Interviewer: The target is a bacterial sensory transduction regulator: MNKKAKAFRTYLKKAGIEAFEMEDMHDDELHTVIFRTFIEAQGTKLPLIFVLDDTLYGSIRVLIAPKVLKDGNEMAVYQLINEYNRTYKSFKYCIDEEGALLLDMCYISNDDVDGDILSVLFDVIIQHLEESYRPLMKAIWN

The starting nanobody, numbered sequentially along its chain, is: QVQLVESGGGLVQAEGSLRLSCLVSGDTSGLHSMGWYRQAPGKQREFVARIYALGLTKYADSVRGRFTISKDNSKKTLYLQMGSLQPEDTAVYYCRLYRGGDYWGQGTQVTVSS

Modelled complex:
Amino acid sequence: MNKKAKAFRTYLKKAGIEAFEMEDMHDDELHTVIFRTFIEAQGTKLPLIFVLDDTLYGSIRVLIAPKVLKDGNEMAVYQLINEYNRTYKSFKYCIDEEGALLLDMCYISNDDVDGDILSVLFDVIIQHLEESYRPLMKAIWN
Amino acid sequence: QVQLVESGGGLVQAEGSLRLSCLVSGDTSGLHSMGWYRQAPGKQREFVARIYALGLTKYADSVRGRFTISKDNSKKTLYLQMGSLQPEDTAVYYCRLYRGGDYWGQGTQVTVSS
């Protein structure tokens, strides 16, 4: 288990937070640990992972929807996510090679974690998706 | 689905204390934040305090140092400890859950007499 993941686990325990399921990847070169939870948008549970390893980088990722590109919707989807990417500093949307729409946020730290900063970052995501989820679903499924 | 019920309001003399409770029923899994708002007669509902999903707290300037927000996850209860109460704190106090939309309680009346 990497030092950042140990710090985050300690923080969660001290704060009495039970929302995360932890998975230690044990045998990987970077000692990756995955913290899994979800957030809710418009009644739908969206998976969220927080990934910590031996690098300076951590990753917060939310799965918005799978397989979002279809005939006739590509321009609407790309234009909307590009507008959000241009507007907001802290996170970016992307569509992966399997067609899943993801919201990604990078967290940078050394051997520790800052629970106050993480609180703000998770809240940014929660508040943004409260407002953006319906426009995104409309662009995808219209 | 999710229901919020406030309690602990009442009549108190100035400089007194009250503790408000908000019991959350239904599914509280996942990441969410909670807060307290208040509305005095003839005024708009205003922010009082918030506790974020990972425990960071924020307060309105008018209550900073006098009020304390806290949460007991095992009891699914949000608290507002109010100290040094003044007549201008008189309002209906509302619990709020930030989770995929807005959930509000029905409110509890706090009246501070001079």

Designer: Every structure and effect on binding here is a model's prediction, plausible perhaps, but unmeasured.

Interviewer: What does D27Y/L56N do to the nanobody?

Designer: It ranks far worse than the start, which remains our baseline. D27 in CDR1 forms a salt bridge with target K45, and L56 in CDR2 rests against target D116 and S119. The mutant gives up both a charge and a hydrophobic side chain, but it has no reliable predicted pose, and I can't separate the two effects.

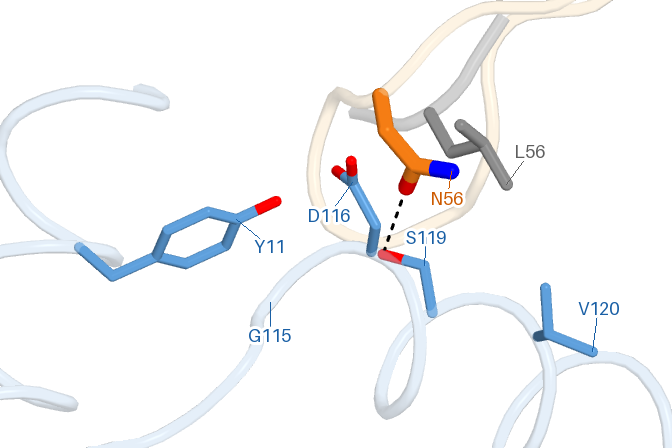
L56N near target D116, S119 and V120, with the old side chain gray, the new one orange and target residues blue. Dashes in these pictures mark polar contacts in a single prediction; the text follows the consensus of the predictions, so the two can differ.

Interviewer: And R99S/G100N, in CDR3?

Designer: That comes out behind in the prediction. Serine loses R99's salt bridge to target E40. N100 touches E40 and hydrogen-bonds to the backbone of target G43, replacing glycine's backbone bonds to target E40 and Q42. New contacts elsewhere apparently don't compensate.

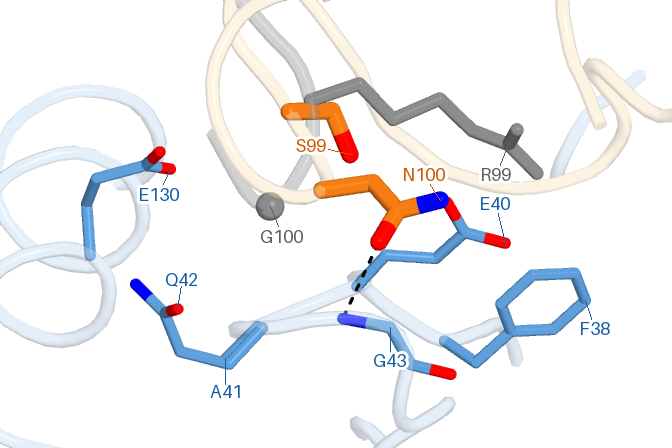
R99S/G100N with target E40, Q42, G43 and E130.

Interviewer: What about G30M/L54I?

Designer: It is expected to hurt badly. G30 in CDR1 only grazes the target, whereas L54 in CDR2 nestles among target I17, L118, S119 and F122. Methionine's bulk or isoleucine's branching near the backbone might fit poorly, but there is no trustworthy pose to settle it.

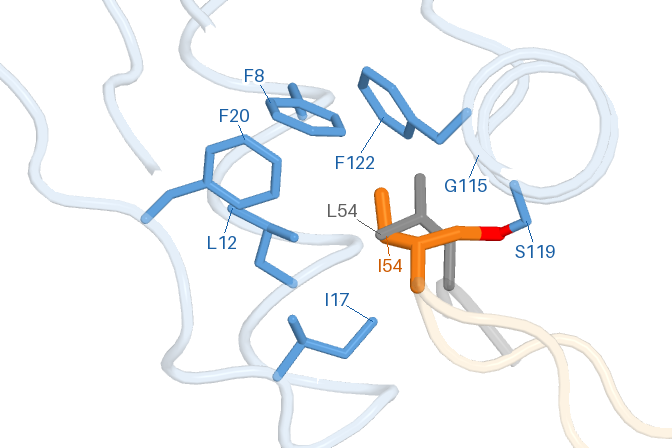
L54I among target F8, I17, F20, S119 and F122.

Interviewer: How does L31K/L56T fare?

Designer: It falls far behind, with no dependable pose. L31 in CDR1 lies against target F20, T37, I39 and F122, and its backbone hydrogen-bonds to that of target F38. Burying a charge in that greasy patch is probably costly, though threonine at binder position 56 may contribute.

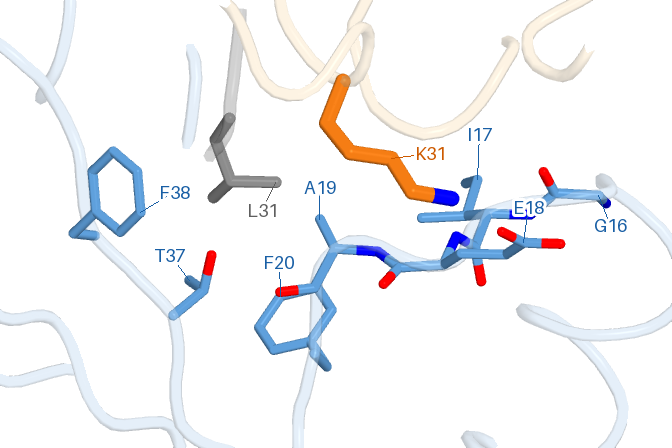
L31K laid onto the baseline pose, near target F20, T37 and F38.

Interviewer: And G30N alone?

Designer: It ranks worse. Glycine lightly touches target A19, T37 and F38, while asparagine hydrogen-bonds to target E40 with the nanobody in a different pose. A new hydrogen bond need not be a gain when the whole arrangement shifts.

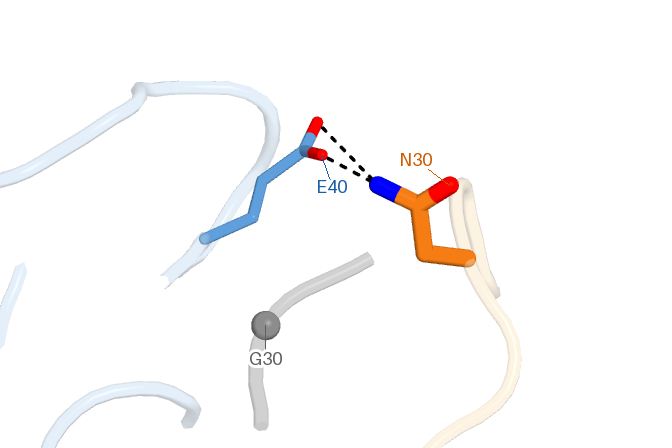
G30N beside target E40, with the old binder laid onto the new pose.

Interviewer: What happens with H32Y/Y98R, across CDR1 and CDR3?

Designer: The pair comes out ahead and becomes the baseline. Y32 loses histidine's faint contact with target I126, R98 just reaches target Q127 where tyrosine had no steady partner, and framework N73 settles against target G16. These small changes don't really explain the gain, and neither mutation can take the credit alone.

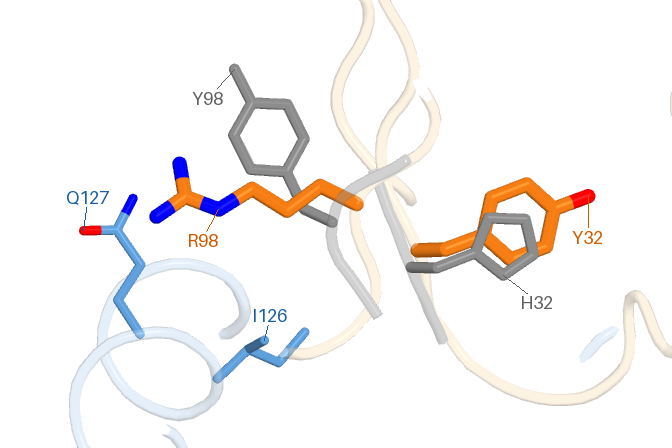
H32Y/Y98R with target I126 and Q127.

Interviewer: From there, what does L31A/G101D do?

Designer: It ranks far worse and cannot be placed with confidence. Alanine removes most of the leucine that meets target I39 and F122. In CDR3, aspartate adds a negative charge where G101 brushes target E130. Lost packing and repulsion are both plausible causes.

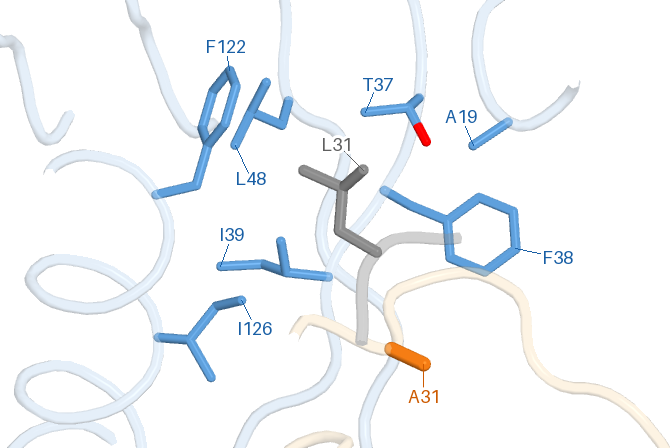
L31A laid onto the baseline pose, near target T37, I39 and F122.

Interviewer: And L56K?

Designer: The ranking is about level, so the baseline keeps leucine. Lysine preserves the contacts with target D116 and S119 and adds target V120. Its long hydrocarbon stem can presumably stand in for leucine along this helix.

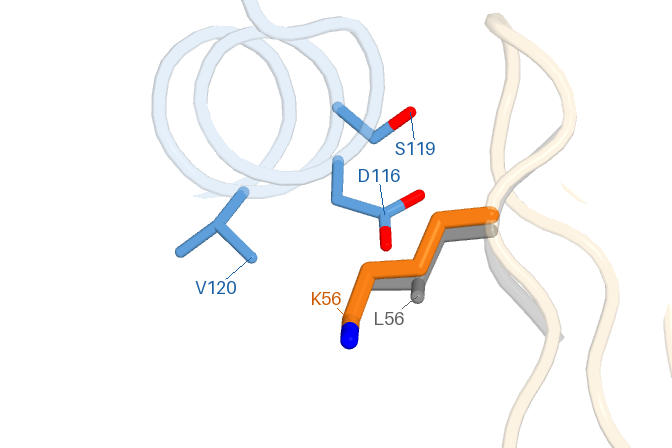
L56K with target D116, S119 and V120.

Interviewer: What about G30A?

Designer: It is expected to help, and joins the baseline. Where glycine made only glancing contact, alanine sits against the target strand at F38 and I39. Binder L54 also gains target F20, and the backbone of binder L56 bonds to target S119, although D27's salt bridge to target K45 is lost. A methyl group seems to fill a space that suits the larger, polar asparagine poorly.

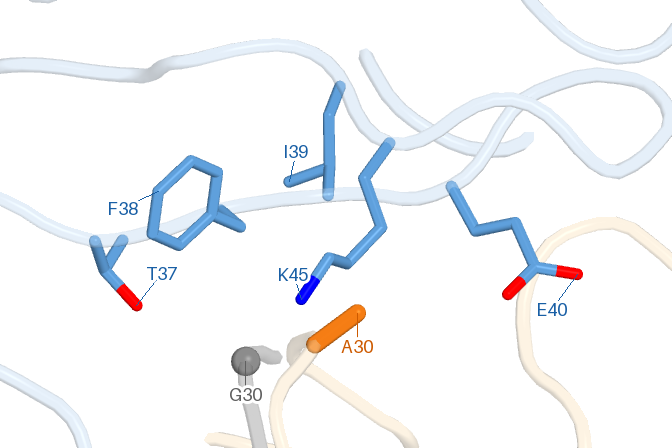
G30A beside target F38, I39 and K45.

Interviewer: How does L56K/R99K compare?

Designer: It ranks better, and both lysines are carried forward. K56 again adds target V120, K99 keeps arginine's salt bridge to target E40, and binder L54 picks up target F8. L56K alone was neutral on the earlier baseline, so the gain could come from R99K or from the combination in this new setting.

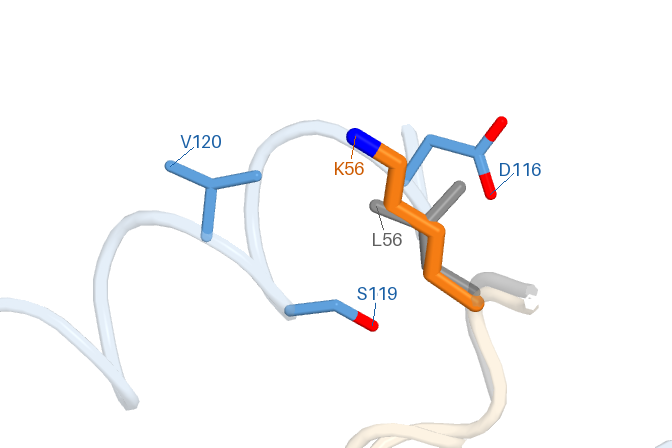
L56K alongside target D116, S119 and V120.

Interviewer: And R50K, in CDR2?

Designer: The prediction is essentially unchanged, and R50 stays. Either side chain forms a salt bridge with target D123, which suggests that the positive charge matters more than the group carrying it. An added contact between binder Y52 and target V120 brings no evident benefit.

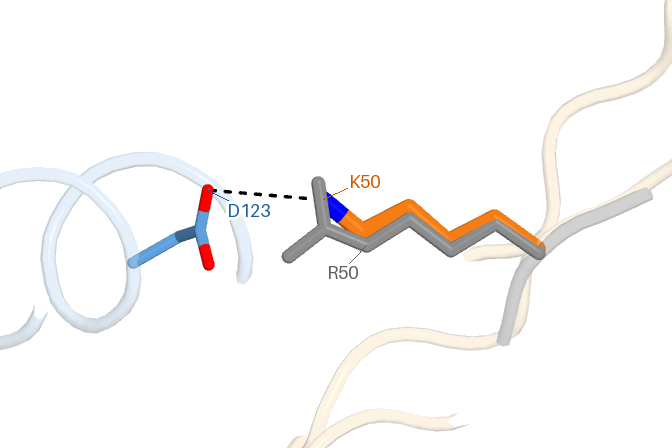
R50K with target D123.

Interviewer: What does L31M/G100Y do?

Designer: That mutant comes out far behind, without a reliable pose. Methionine is hydrophobic but lacks the branched shape leucine presents to target I39 and F122. Tyrosine puts a large ring where G100 skims target E40, I126 and E130. Either could be responsible.

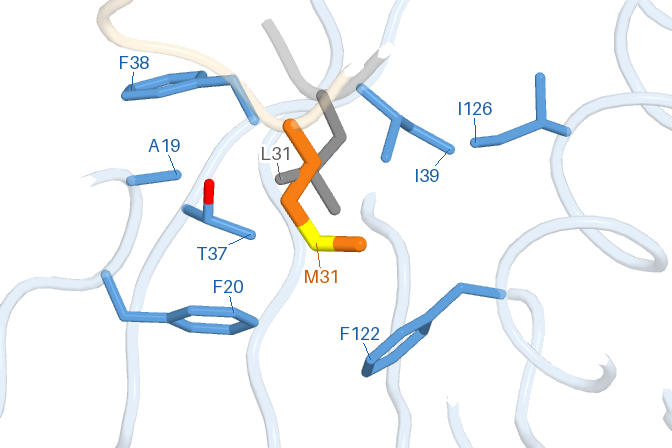
L31M among target T37, I39, F122 and I126.

Interviewer: And K99G?

Designer: It ranks far worse. The salt bridge to target E40 disappears, leaving glycine scarcely in contact. Binder G100 regains a backbone bond to E40, and binder D27 its bridge to target K45, but these don't make up the loss. This single mutation argues for a long, positive side chain at 99, though glycine may also loosen the loop.

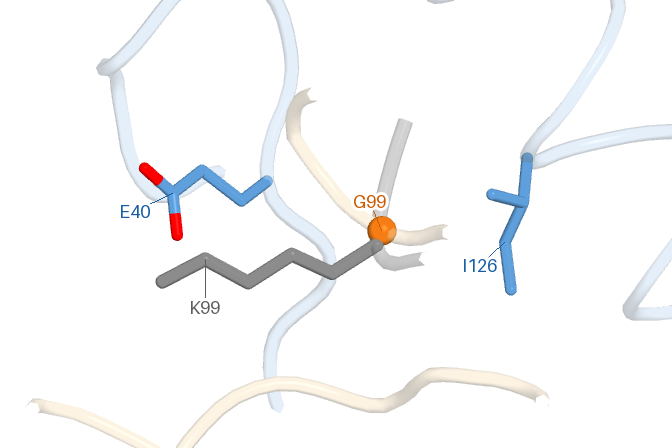
K99G with target E40 and I126.

Interviewer: How about A53S/G100H?

Designer: It is expected to hurt a great deal. A53 in CDR2 only brushes target I17, and serine makes it polar, while histidine adds a ring to CDR3 near target E40. No convincing pose emerges, so the contacts can't tell us which matters.

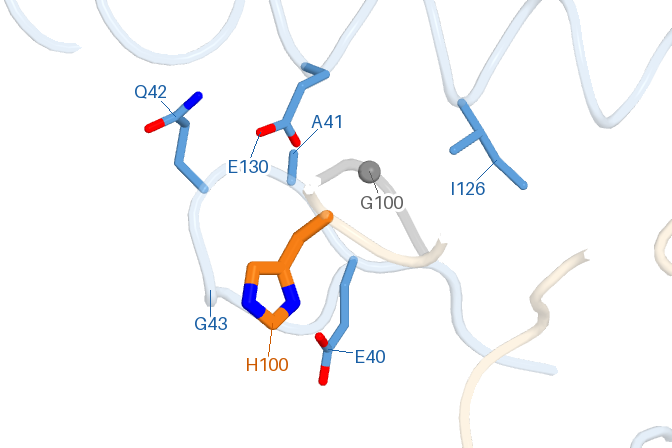
G100H near target E40, Q42, I126 and E130.

Interviewer: What happens with S29Y/G101Q?

Designer: It lands far behind the baseline. In CDR1, S29's hydrogen bond to target K45 goes, as does G101's light touch on target E130, and neither replacement finds a steady partner. Binder A30 also loses target F38, I39 and K45. Despite new contacts from binder Y32 and S33, CDR1 seems less well seated.

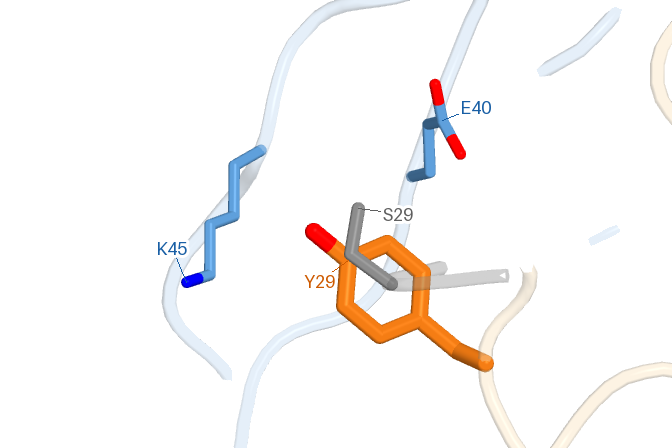
S29Y near target E40 and K45, with the old binder laid onto the new pose.

Interviewer: And G100N by itself?

Designer: It ranks far worse. Asparagine actually touches more than glycine, meeting target E40, A41 and Q42 and bonding to the Q42 backbone, while binder L54 loses its backbone bond to target S119. That hardly explains so large a drop. Perhaps the loop needs a backbone shape that glycine adopts most easily, which would fit every replacement at 100.

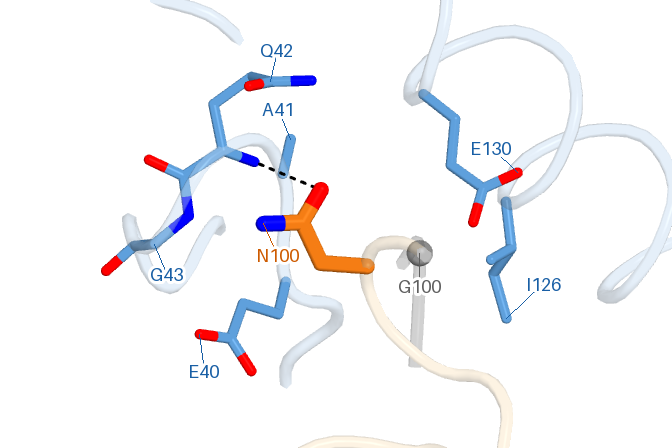
G100N with target E40, A41, Q42 and G43.

Interviewer: What about L54M/R98Q?

Designer: The prediction puts it behind. Methionine keeps target F8, F20 and F122 and adds I17, but loses target L118 and the backbone bond to S119. Q98 loses arginine's slight contact with target Q127, and binder A30 and K56 each shed a contact. Leucine may fit the pocket better, but the lost charge at 98 could also matter.

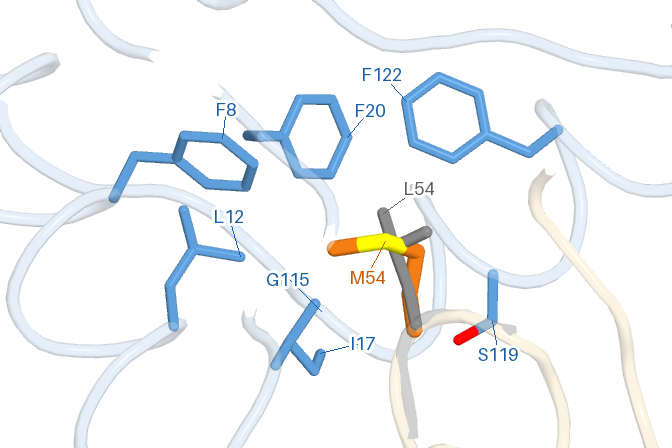
L54M among target F8, I17, F20, S119 and F122.

Interviewer: And L31A on its own?

Designer: It ranks far worse, with no credible pose. Here the loss belongs to position 31 alone. Alanine could still make the backbone bond to target F38, so the likely cause is the missing side-chain packing against target T37, I39 and F122.

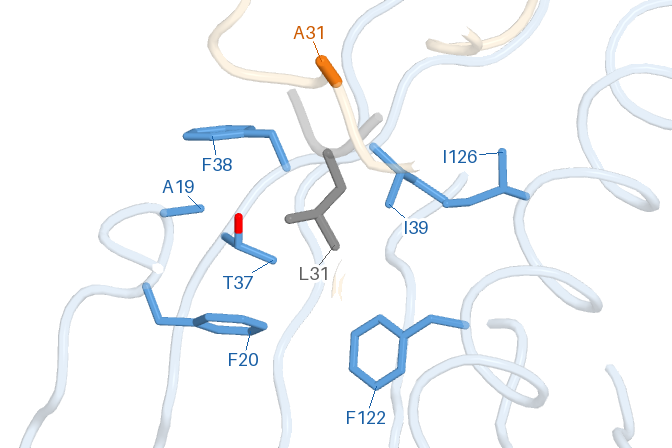
L31A laid onto the baseline pose, beside target T37, F38, I39 and F122.

Interviewer: Which design comes out best overall?

Designer: The one carrying G30A/H32Y/L56K/Y98R/R99K. It ranks far better than the start, and its interface is predicted with confidence. Its sequence is: QVQLVESGGGLVQAEGSLRLSCLVSGDTSALYSMGWYRQAPGKQREFVARIYALGKTKYADSVRGRFTISKDNSKKTLYLQMGSLQPEDTAVYYCRLRKGGDYWGQGTQVTVSS

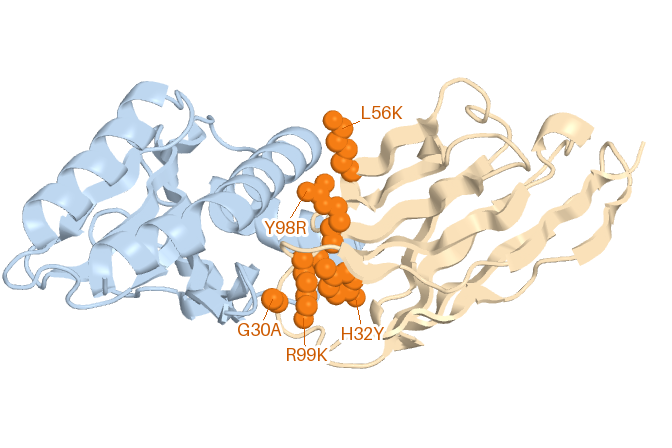
The whole final complex, with the target pale blue, the binder pale orange and side chains that differ from the start as orange spheres.

Interviewer: So what does this target want from a binder?

Designer: The predictions favor a hydrophobic centre built on two leucines. Binder L31 covers target I39 and F122 while pairing with the F38 backbone, and binder L54 sits among target F8, F20, L118 and F122. Beside them, a small alanine at 30 suits the target strand, and binder Y52 and K56 lie along the helix around target S119.

Around that centre, they favor positive side chains facing target acids: arginine or lysine at 50 for D123, and at 99 for E40. Binder S29 and N73 add hydrogen bonds to target K45 and G16, respectively. Binder Y32 and R98 are favored as a pair, for unclear reasons.

They disfavor shrinking L31, removing the positive side chain at 99, putting asparagine at 30 and replacing G100, even when the replacement makes more contacts.